Scientist: The target is a glutamine amidotransferase domain-containing protein from Actinomycetota.

Target sequence: MCLGHELIAAELGLELVRKARPYQGAQERIDLFGRAETVGFYNSYAAHCPDRTADRLALRHVEVSRDGGSGEVHALRGPGFAGVQFHPESVLSLNGAEITAELLAAVHV

Starting minibinder: ESEKERIERFFKKLFEKAEKKGVKKEKTRILVLNFSAKFDSEEEAEEFFKKFSDNVKIVRIREEDDGTFIFTLVIIN

Here is the predicted structure of the unmutated complex.
Amino acid sequence: MCLGHELIAAELGLELVRKARPYQGAQERIDLFGRAETVGFYNSYAAHCPDRTADRLALRHVEVSRDGGSGEVHALRGPGFAGVQFHPESVLSLNGAEITAELLAAVHV
Amino acid sequence: ESEKERIERFFKKLFEKAEKKGVKKEKTRILVLNFSAKFDSEEEAEEFFKKFSDNVKIVRIREEDDGTFIFTLVIIN
Repeated sequence: MCLGHELIAAELGLELVRKARPYQGAQERIDLFGRAETVGFYNSYAAHCPDRTADRLALRHVEVSRDGGSGEVHALRGPGFAGVQFHPESVLSLNGAEITAELLAAVHV
Repeated sequence: ESEKERIERFFKKLFEKAEKKGVKKEKTRILVLNFSAKFDSEEEAEEFFKKFSDNVKIVRIREEDDGTFIFTLVIIN
């Protein structure tokens, strides 16, 4: 059951893991590329990215935003692309349109 | 507010804010998102997203057991 961001994560070789507690409308405060954001999640699967995998992706100019404890990936960005696991259109995502516009603007072309 | 109205408002705000940040139509950027919304059918969902087709492409649609559709969207600008 892999959608959007999860498909990109799988293509980049990240392990997709079924969440022990699947989200069905969970609002979470996350670290998104160095900024605290409050966003909504509806996913049953998540990608995980340990330190050595993050280092490997960085050599390919792919930056991963992840939980500092679990390594769960919330977003990623690379040459010409970005993807997010959370749902920026959700009422649970505060400032979702602004966050998305910043991600779009930050994509290098 | 209906789900369609919420999604329309999201895209309006997104493109307004992207323009203010200097995102130009002539530069190609790809952003992959997951949206969830209820539609009566896959055909209704595809028709709804046609109004955004200049900037939004649906690359995958999945229907959940409760009639919720989950979309994988690519934003191209």

The structures and binding effects discussed here may be plausible, but all are computed rather than measured.

Imagine a binder that differs from the starting one only by F10M and K17R. How would its affinity compare?

Colleague: Predicted affinity is far lower, and the variant cannot be placed reliably on the target. In the binder's first helix, F10 lay against target P88, E89, G96, A97 and T100, while K17 formed a salt bridge with target E98. Arginine keeps that charge, so I suspect the lost aromatic ring, but the substitutions aren't separated.

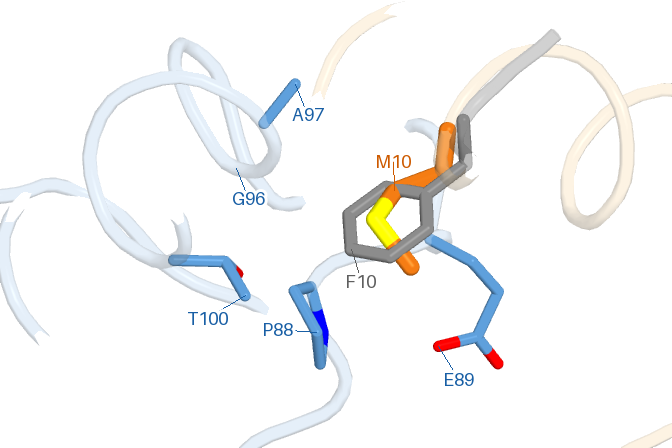
F10M near target P88, E89, G96, A97 and T100, with the old side chain gray, the new one orange and target residues blue. Throughout, dashed lines are the polar contacts of just the one model drawn; only those that persist from model to model count as bonds in the text.

Scientist: Help me understand how N34D affects recognition of the target.

Colleague: Predicted recognition improves, making this the current lead. On the binder's first strand, aspartate keeps asparagine's contact with target L3 and backbone hydrogen bond to H87, and adds a bond to the backbone of G4. That glycine begins a target helix, where exposed amide groups may welcome a negative charge.

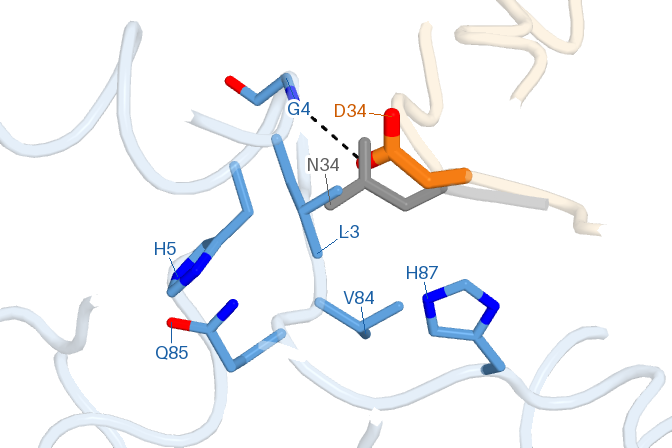
N34D beside target L3, G4, H5 and H87.

Scientist: Tell me if F10L with R29Q compromises binding.

Colleague: Yes, severely, in the prediction. Leucine still reaches target P88, E89 and A97 but misses T100. On the first strand, glutamine gives up arginine's contacts with target L104 and V109 and engages V107 and H108. Both side chains are shorter, and either loss of reach could matter.

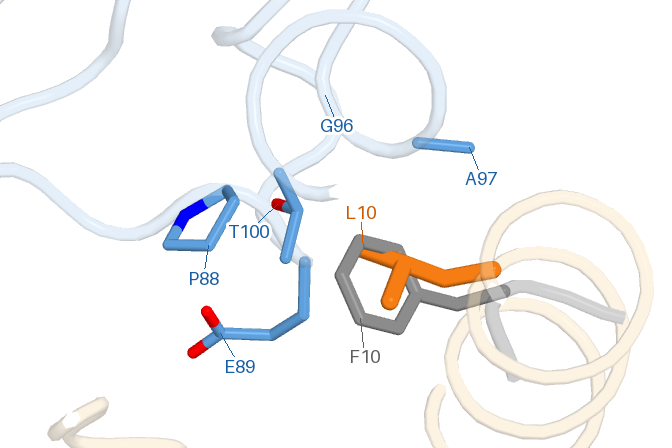
F10L with target P88, E89, A97 and T100.

Scientist: Do R6E and K21L together improve or worsen binding?

Colleague: Neither; the prediction looks neutral, so the current lead stays. In the first helix, position 6 trades a hydrogen bond to target E89's backbone for one to V91's. L21 loses lysine's salt bridges with target E98 and E102 but still rests against A101, E102 and A105, suggesting those bridges are dispensable.

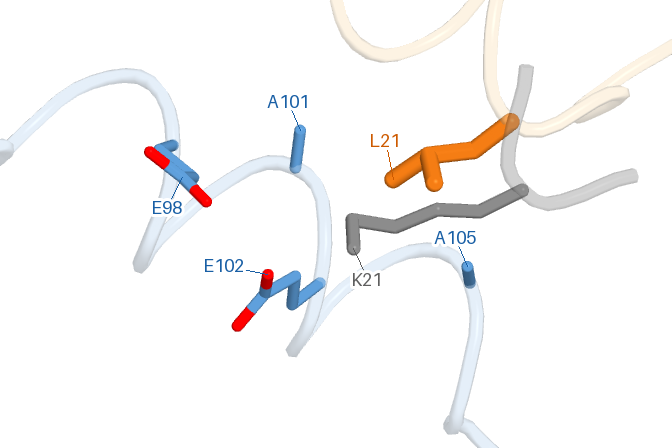
K21L facing target E98, A101, E102 and A105.

Scientist: Does K17A with D34Q disrupt association?

Colleague: No, predicted association is about the same, and neither is kept. Alanine loses the salt bridge to target E98. Glutamine loses the bond to target G4 but holds L3 and H87, while binder L31 and L33 gain contacts with the target. Those may compensate, so aspartate's extra bond appears replaceable.

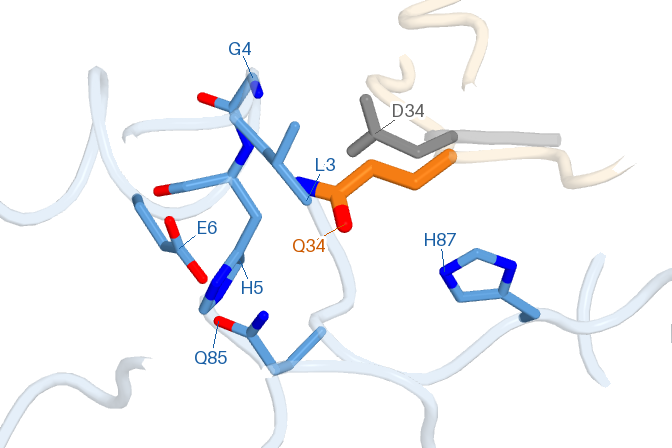
D34Q beside target L3, G4, H5 and H87.

Scientist: Imagine the current lead with K21Y and L31Y. How would affinity compare?

Colleague: It is predicted to be far lower, with no dependable bound arrangement. Binder K21 lay along the target helix carrying E98, E102 and A105, and L31, on the first strand, touched target A82. Position 21 accepted leucine, so crowding by tyrosine at 31 is plausible, though either ring could be responsible.

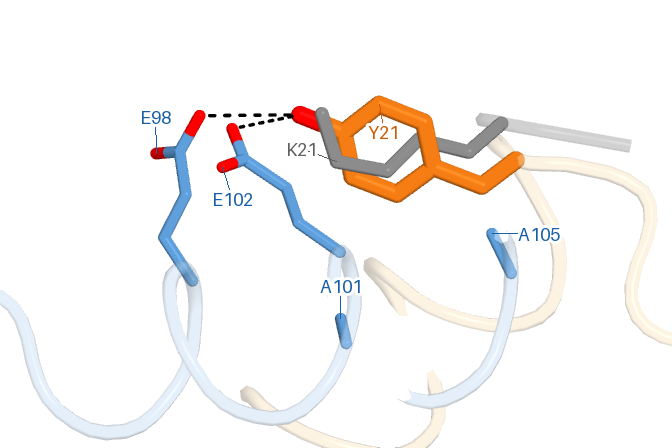
K21Y with target E98, A101, E102 and A105.

Scientist: I wonder what V23K does to recognition.

Colleague: Predicted recognition is essentially the same, so valine stays. From a binder loop, it touched target L104 and A105, whereas lysine finds no lasting partner. Binder R29 loses contacts while L14 and T28 gain some, so this edge of the interface seems able to readjust.

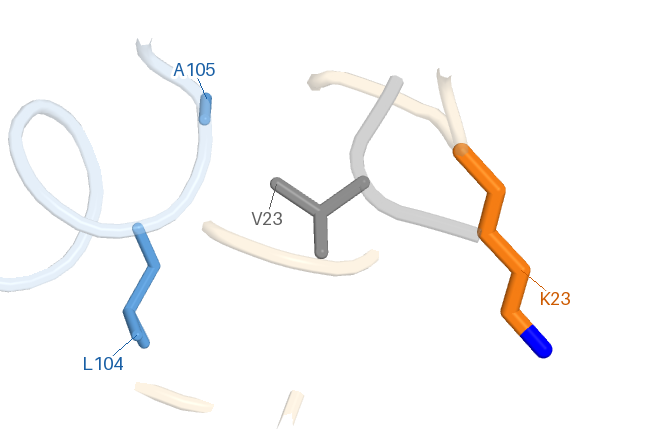
V23K near target L104 and A105.

Scientist: Tell me whether F35A with S36L compromises binding.

Colleague: It doesn't; predicted binding strengthens, and both join the current lead. On the first strand, alanine still touches target E89, as phenylalanine did. Leucine keeps serine's backbone bond to E89 and adds contact with target Y42 and H87. Covering those rings with a nonpolar side chain could explain the gain, though removing phenylalanine's bulk may contribute.

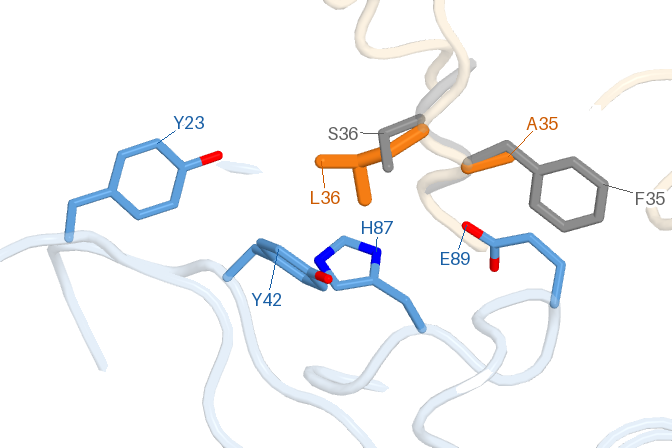
F35A and S36L with target Y23, Y42, H87 and E89.

Scientist: Can you tell me whether K17L with T72E improves or worsens binding?

Colleague: It greatly worsens predicted binding. Leucine stays against target A97 and E98 without the salt bridge. On the binder's third strand, threonine grazed target G4, while glutamate makes no stable contact, and binder V32 loses its backbone pairing with target V84. Since K17A was tolerated in an earlier pair, I lean toward T72E as the cause.

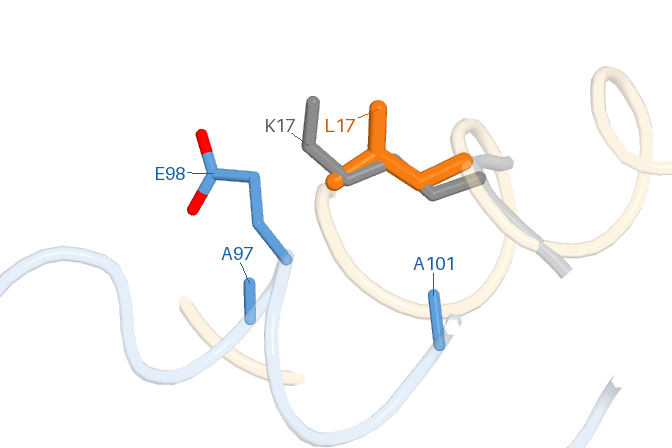
K17L facing target A97, E98 and A101.

Scientist: Does K21N with R60F disrupt association?

Colleague: No, the prediction is roughly unchanged, and the current lead stands. Asparagine loses the salt bridges and only brushes the target helix. On the binder's second strand, phenylalanine exchanges arginine's bond to target C2's backbone for a faint contact with L7. Neither original side chain seems essential.

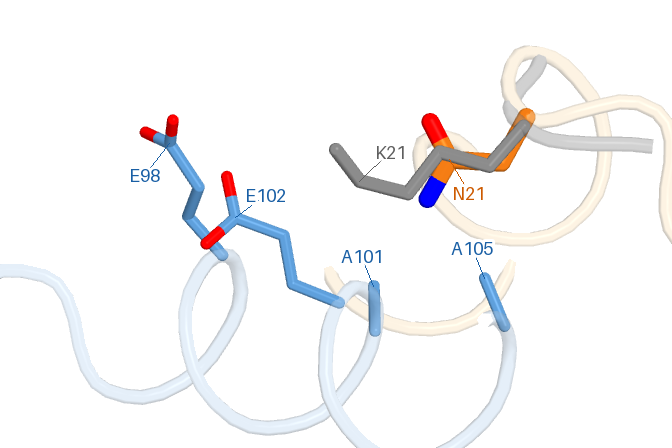
K21N near target E98, A101, E102 and A105.

Scientist: Imagine adding A18L and I30T. How would affinity compare?

Colleague: Predicted affinity is higher, so both are carried forward. In the first helix, alanine scarcely reached target A101 and L104, while leucine settles against both. On the first strand, threonine preserves the backbone pairing with target G80 and A82 and adds a hydrogen bond to G80's backbone. Better nonpolar filling and that polar contact could each help.

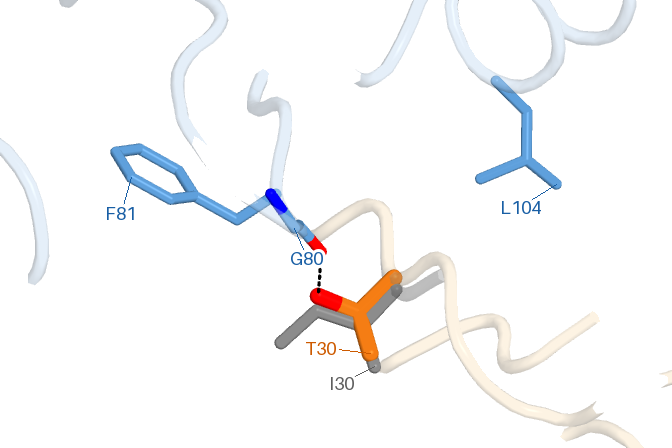
I30T with target G80, F81 and L104.

Scientist: How does L14V affect recognition?

Colleague: It looks essentially the same in the prediction, so the current lead is unchanged. In the first helix, leucine touched target T100 and A101, while valine touches A97 and T100. The smaller nonpolar side chain apparently covers this stretch about as well.

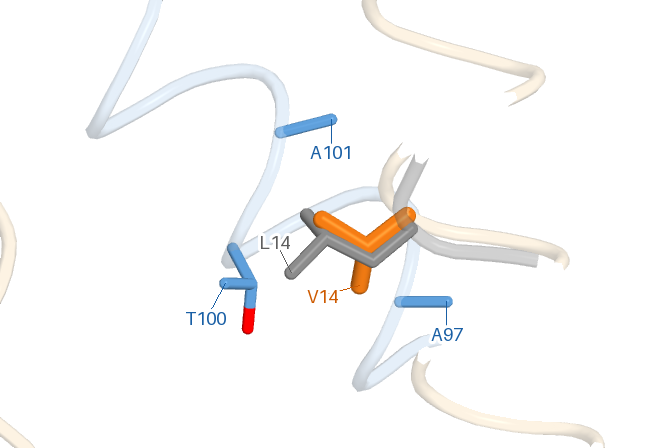
L14V facing target A97, T100 and A101.

Scientist: Tell me if D65E with T72E compromises binding.

Colleague: Yes, predicted binding falls sharply. Position 65, on the binder's second strand, has no persistent target contact with either residue. At 72, glutamate weakens threonine's contact with target G4, and binder T30 loses its added bond to G80. D65E is conservative, so suspicion again falls on T72E.

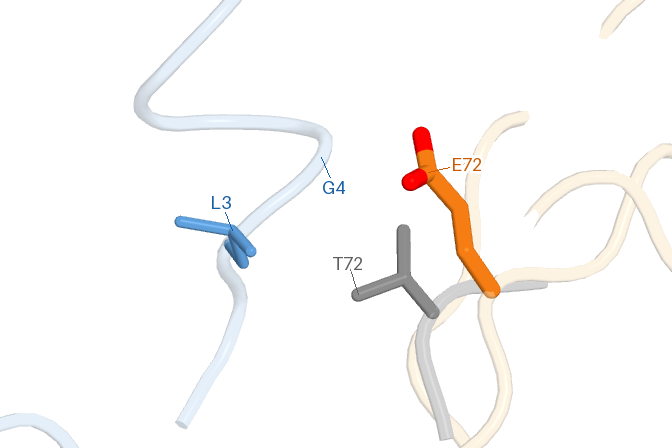
T72E beside target L3 and G4.

Scientist: Would L14V with T72E improve or worsen binding?

Colleague: It worsens predicted binding greatly. Valine again touches target A97 and T100, and was neutral alone, which points to T72E. Glutamate leaves target G4 for C2 and L3, even bonding to L3's backbone, but binder T30 loses its backbone pairing with G80. A longer, charged side chain here may disturb the neighboring strand pairing.

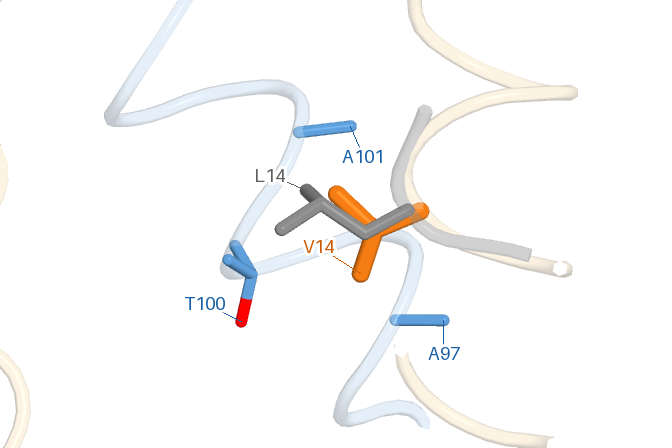
L14V with target A97, T100 and A101.

Scientist: Does L31Q with A35K disrupt association?

Colleague: Yes, predicted association is badly disrupted, and no convincing bound position emerges. Binder L31 sat among target A82, T100 and L103, a largely nonpolar site where glutamine's amide could go unsatisfied. Binder A35 touched target E89. Lysine might seem a match for that acid, but I can't separate its effect.

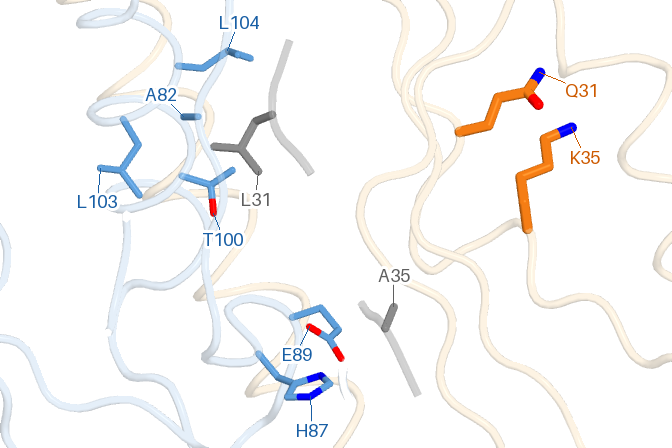
L31Q and A35K, laid onto the earlier design's pose, with target A82, H87, E89, T100, L103 and L104.

Scientist: Imagine the current lead with L14V and T68L. How would affinity compare?

Colleague: Predicted affinity is higher, and this becomes the current lead. Valine makes the same shift toward target A97. On the third strand, threonine had no regular partner, whereas leucine meets target Y42. Because L14V alone was neutral, T68L probably supplies the gain, joining binder L36 against that ring.

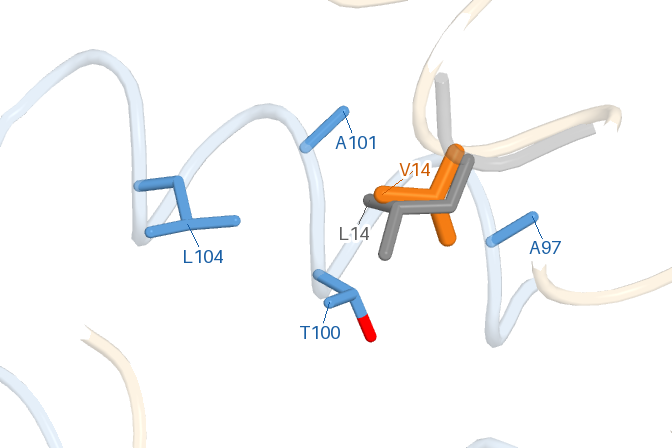
L14V near target A97, T100, A101 and L104.

Scientist: I wonder how K17I with V32D affects recognition.

Colleague: Predicted recognition suffers greatly. Isoleucine loses the salt bridge to target E98 but adds contact with A101. On the first strand, aspartate loses valine's contact with target I8 and its backbone pairing with V84. A charge in that nonpolar spot is the likelier problem, particularly as aspartate favors strands much less than valine.

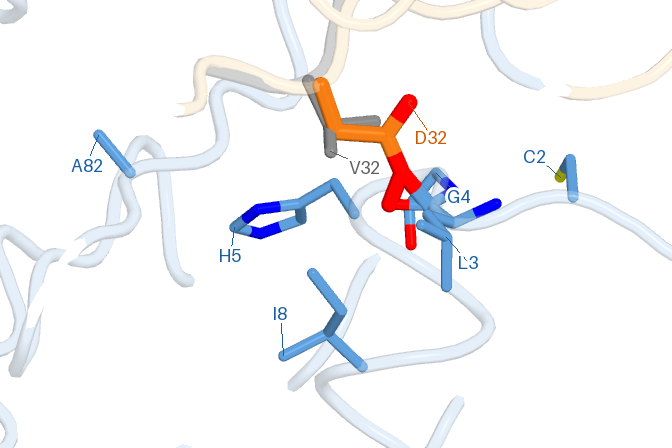
V32D among target C2, L3, G4, H5, I8 and A82.

Scientist: Tell me whether V23D with T30R compromises binding.

Colleague: Yes, predicted binding is weaker. Aspartate keeps only a glancing contact with target A105, which valine lay against. Arginine retains the backbone pairing with target G80 and A82 but lacks threonine's additional bond. Position 23 tolerated lysine, which hints at T30R, although a negative charge at 23 may behave differently.

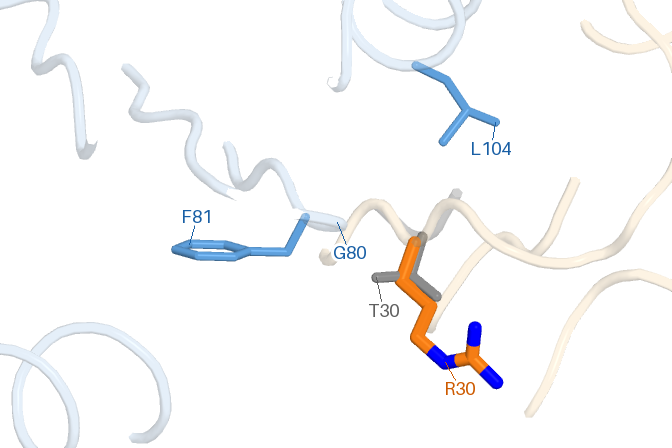
T30R with target G80, F81 and L104.

Scientist: Do E64D and I75G improve or worsen binding?

Colleague: They worsen predicted binding substantially. On the second strand, aspartate loses glutamate's marginal contact with target M1. On the third, glycine removes the side chain that met target L104. I suspect I75G, since glycine could both leave a gap and loosen the binder's sheet.

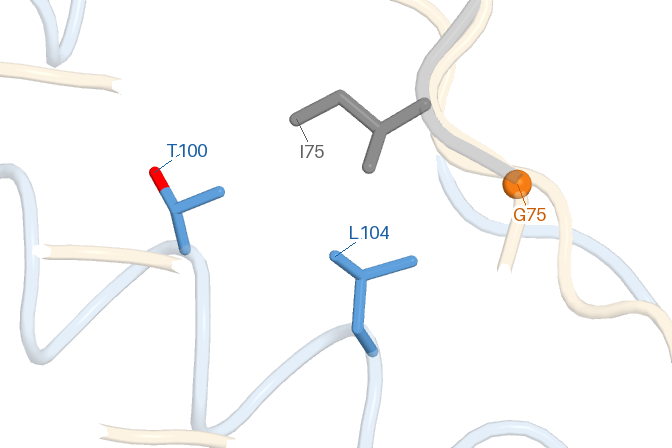
I75G near target T100 and L104.

Scientist: Which design is best overall?

Colleague: The one carrying L14V, A18L, I30T, N34D, F35A, S36L and T68L. It is predicted to bind far better than the starting design, with a confidently modelled interface.

Its sequence: ESEKERIERFFKKVFEKLEKKGVKKEKTRTLVLDALAKFDSEEEAEEFFKKFSDNVKIVRIREEDDGLFIFTLVIIN

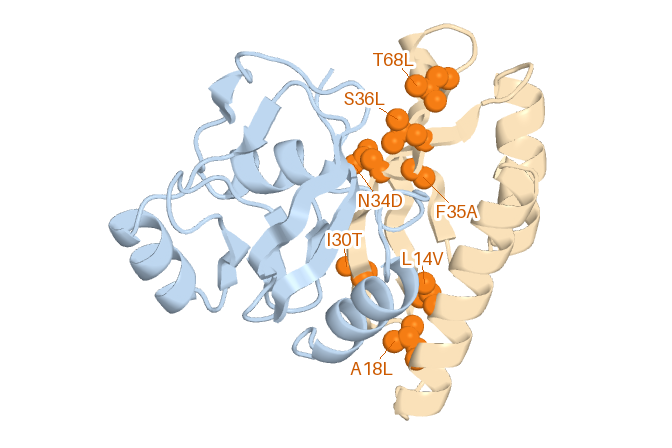
The final complex, with the target pale blue, the binder pale orange and side chains that differ from the start as orange spheres.

Scientist: What does this target want from a binder?

Colleague: The predictions favor a strand that pairs with target G80, A82 and V84 through binder positions 30 and 32, then follows H87 and E89 through 34 and 36. Along it, they favor threonine at 30, nonpolar side chains at 31 and 32, and aspartate at 34, though glutamine was tolerated there in a pair.

They also favor nonpolar cover on the target helix running from G96 past L104, supplied by binder F10, leucine or valine at 14, L18 and I75, with R29 reaching the target's tail. Binder leucines at 36 and 68 suit target Y42. The salt bridges from binder 17 and 21 appear optional.

The clearest thing to avoid is glutamate at binder position 72. The predictions also discourage replacing F10, putting tyrosine or glutamine at 31, aspartate at 32 or glycine at 75, and less strongly arginine at 30, though each of those came with a second substitution.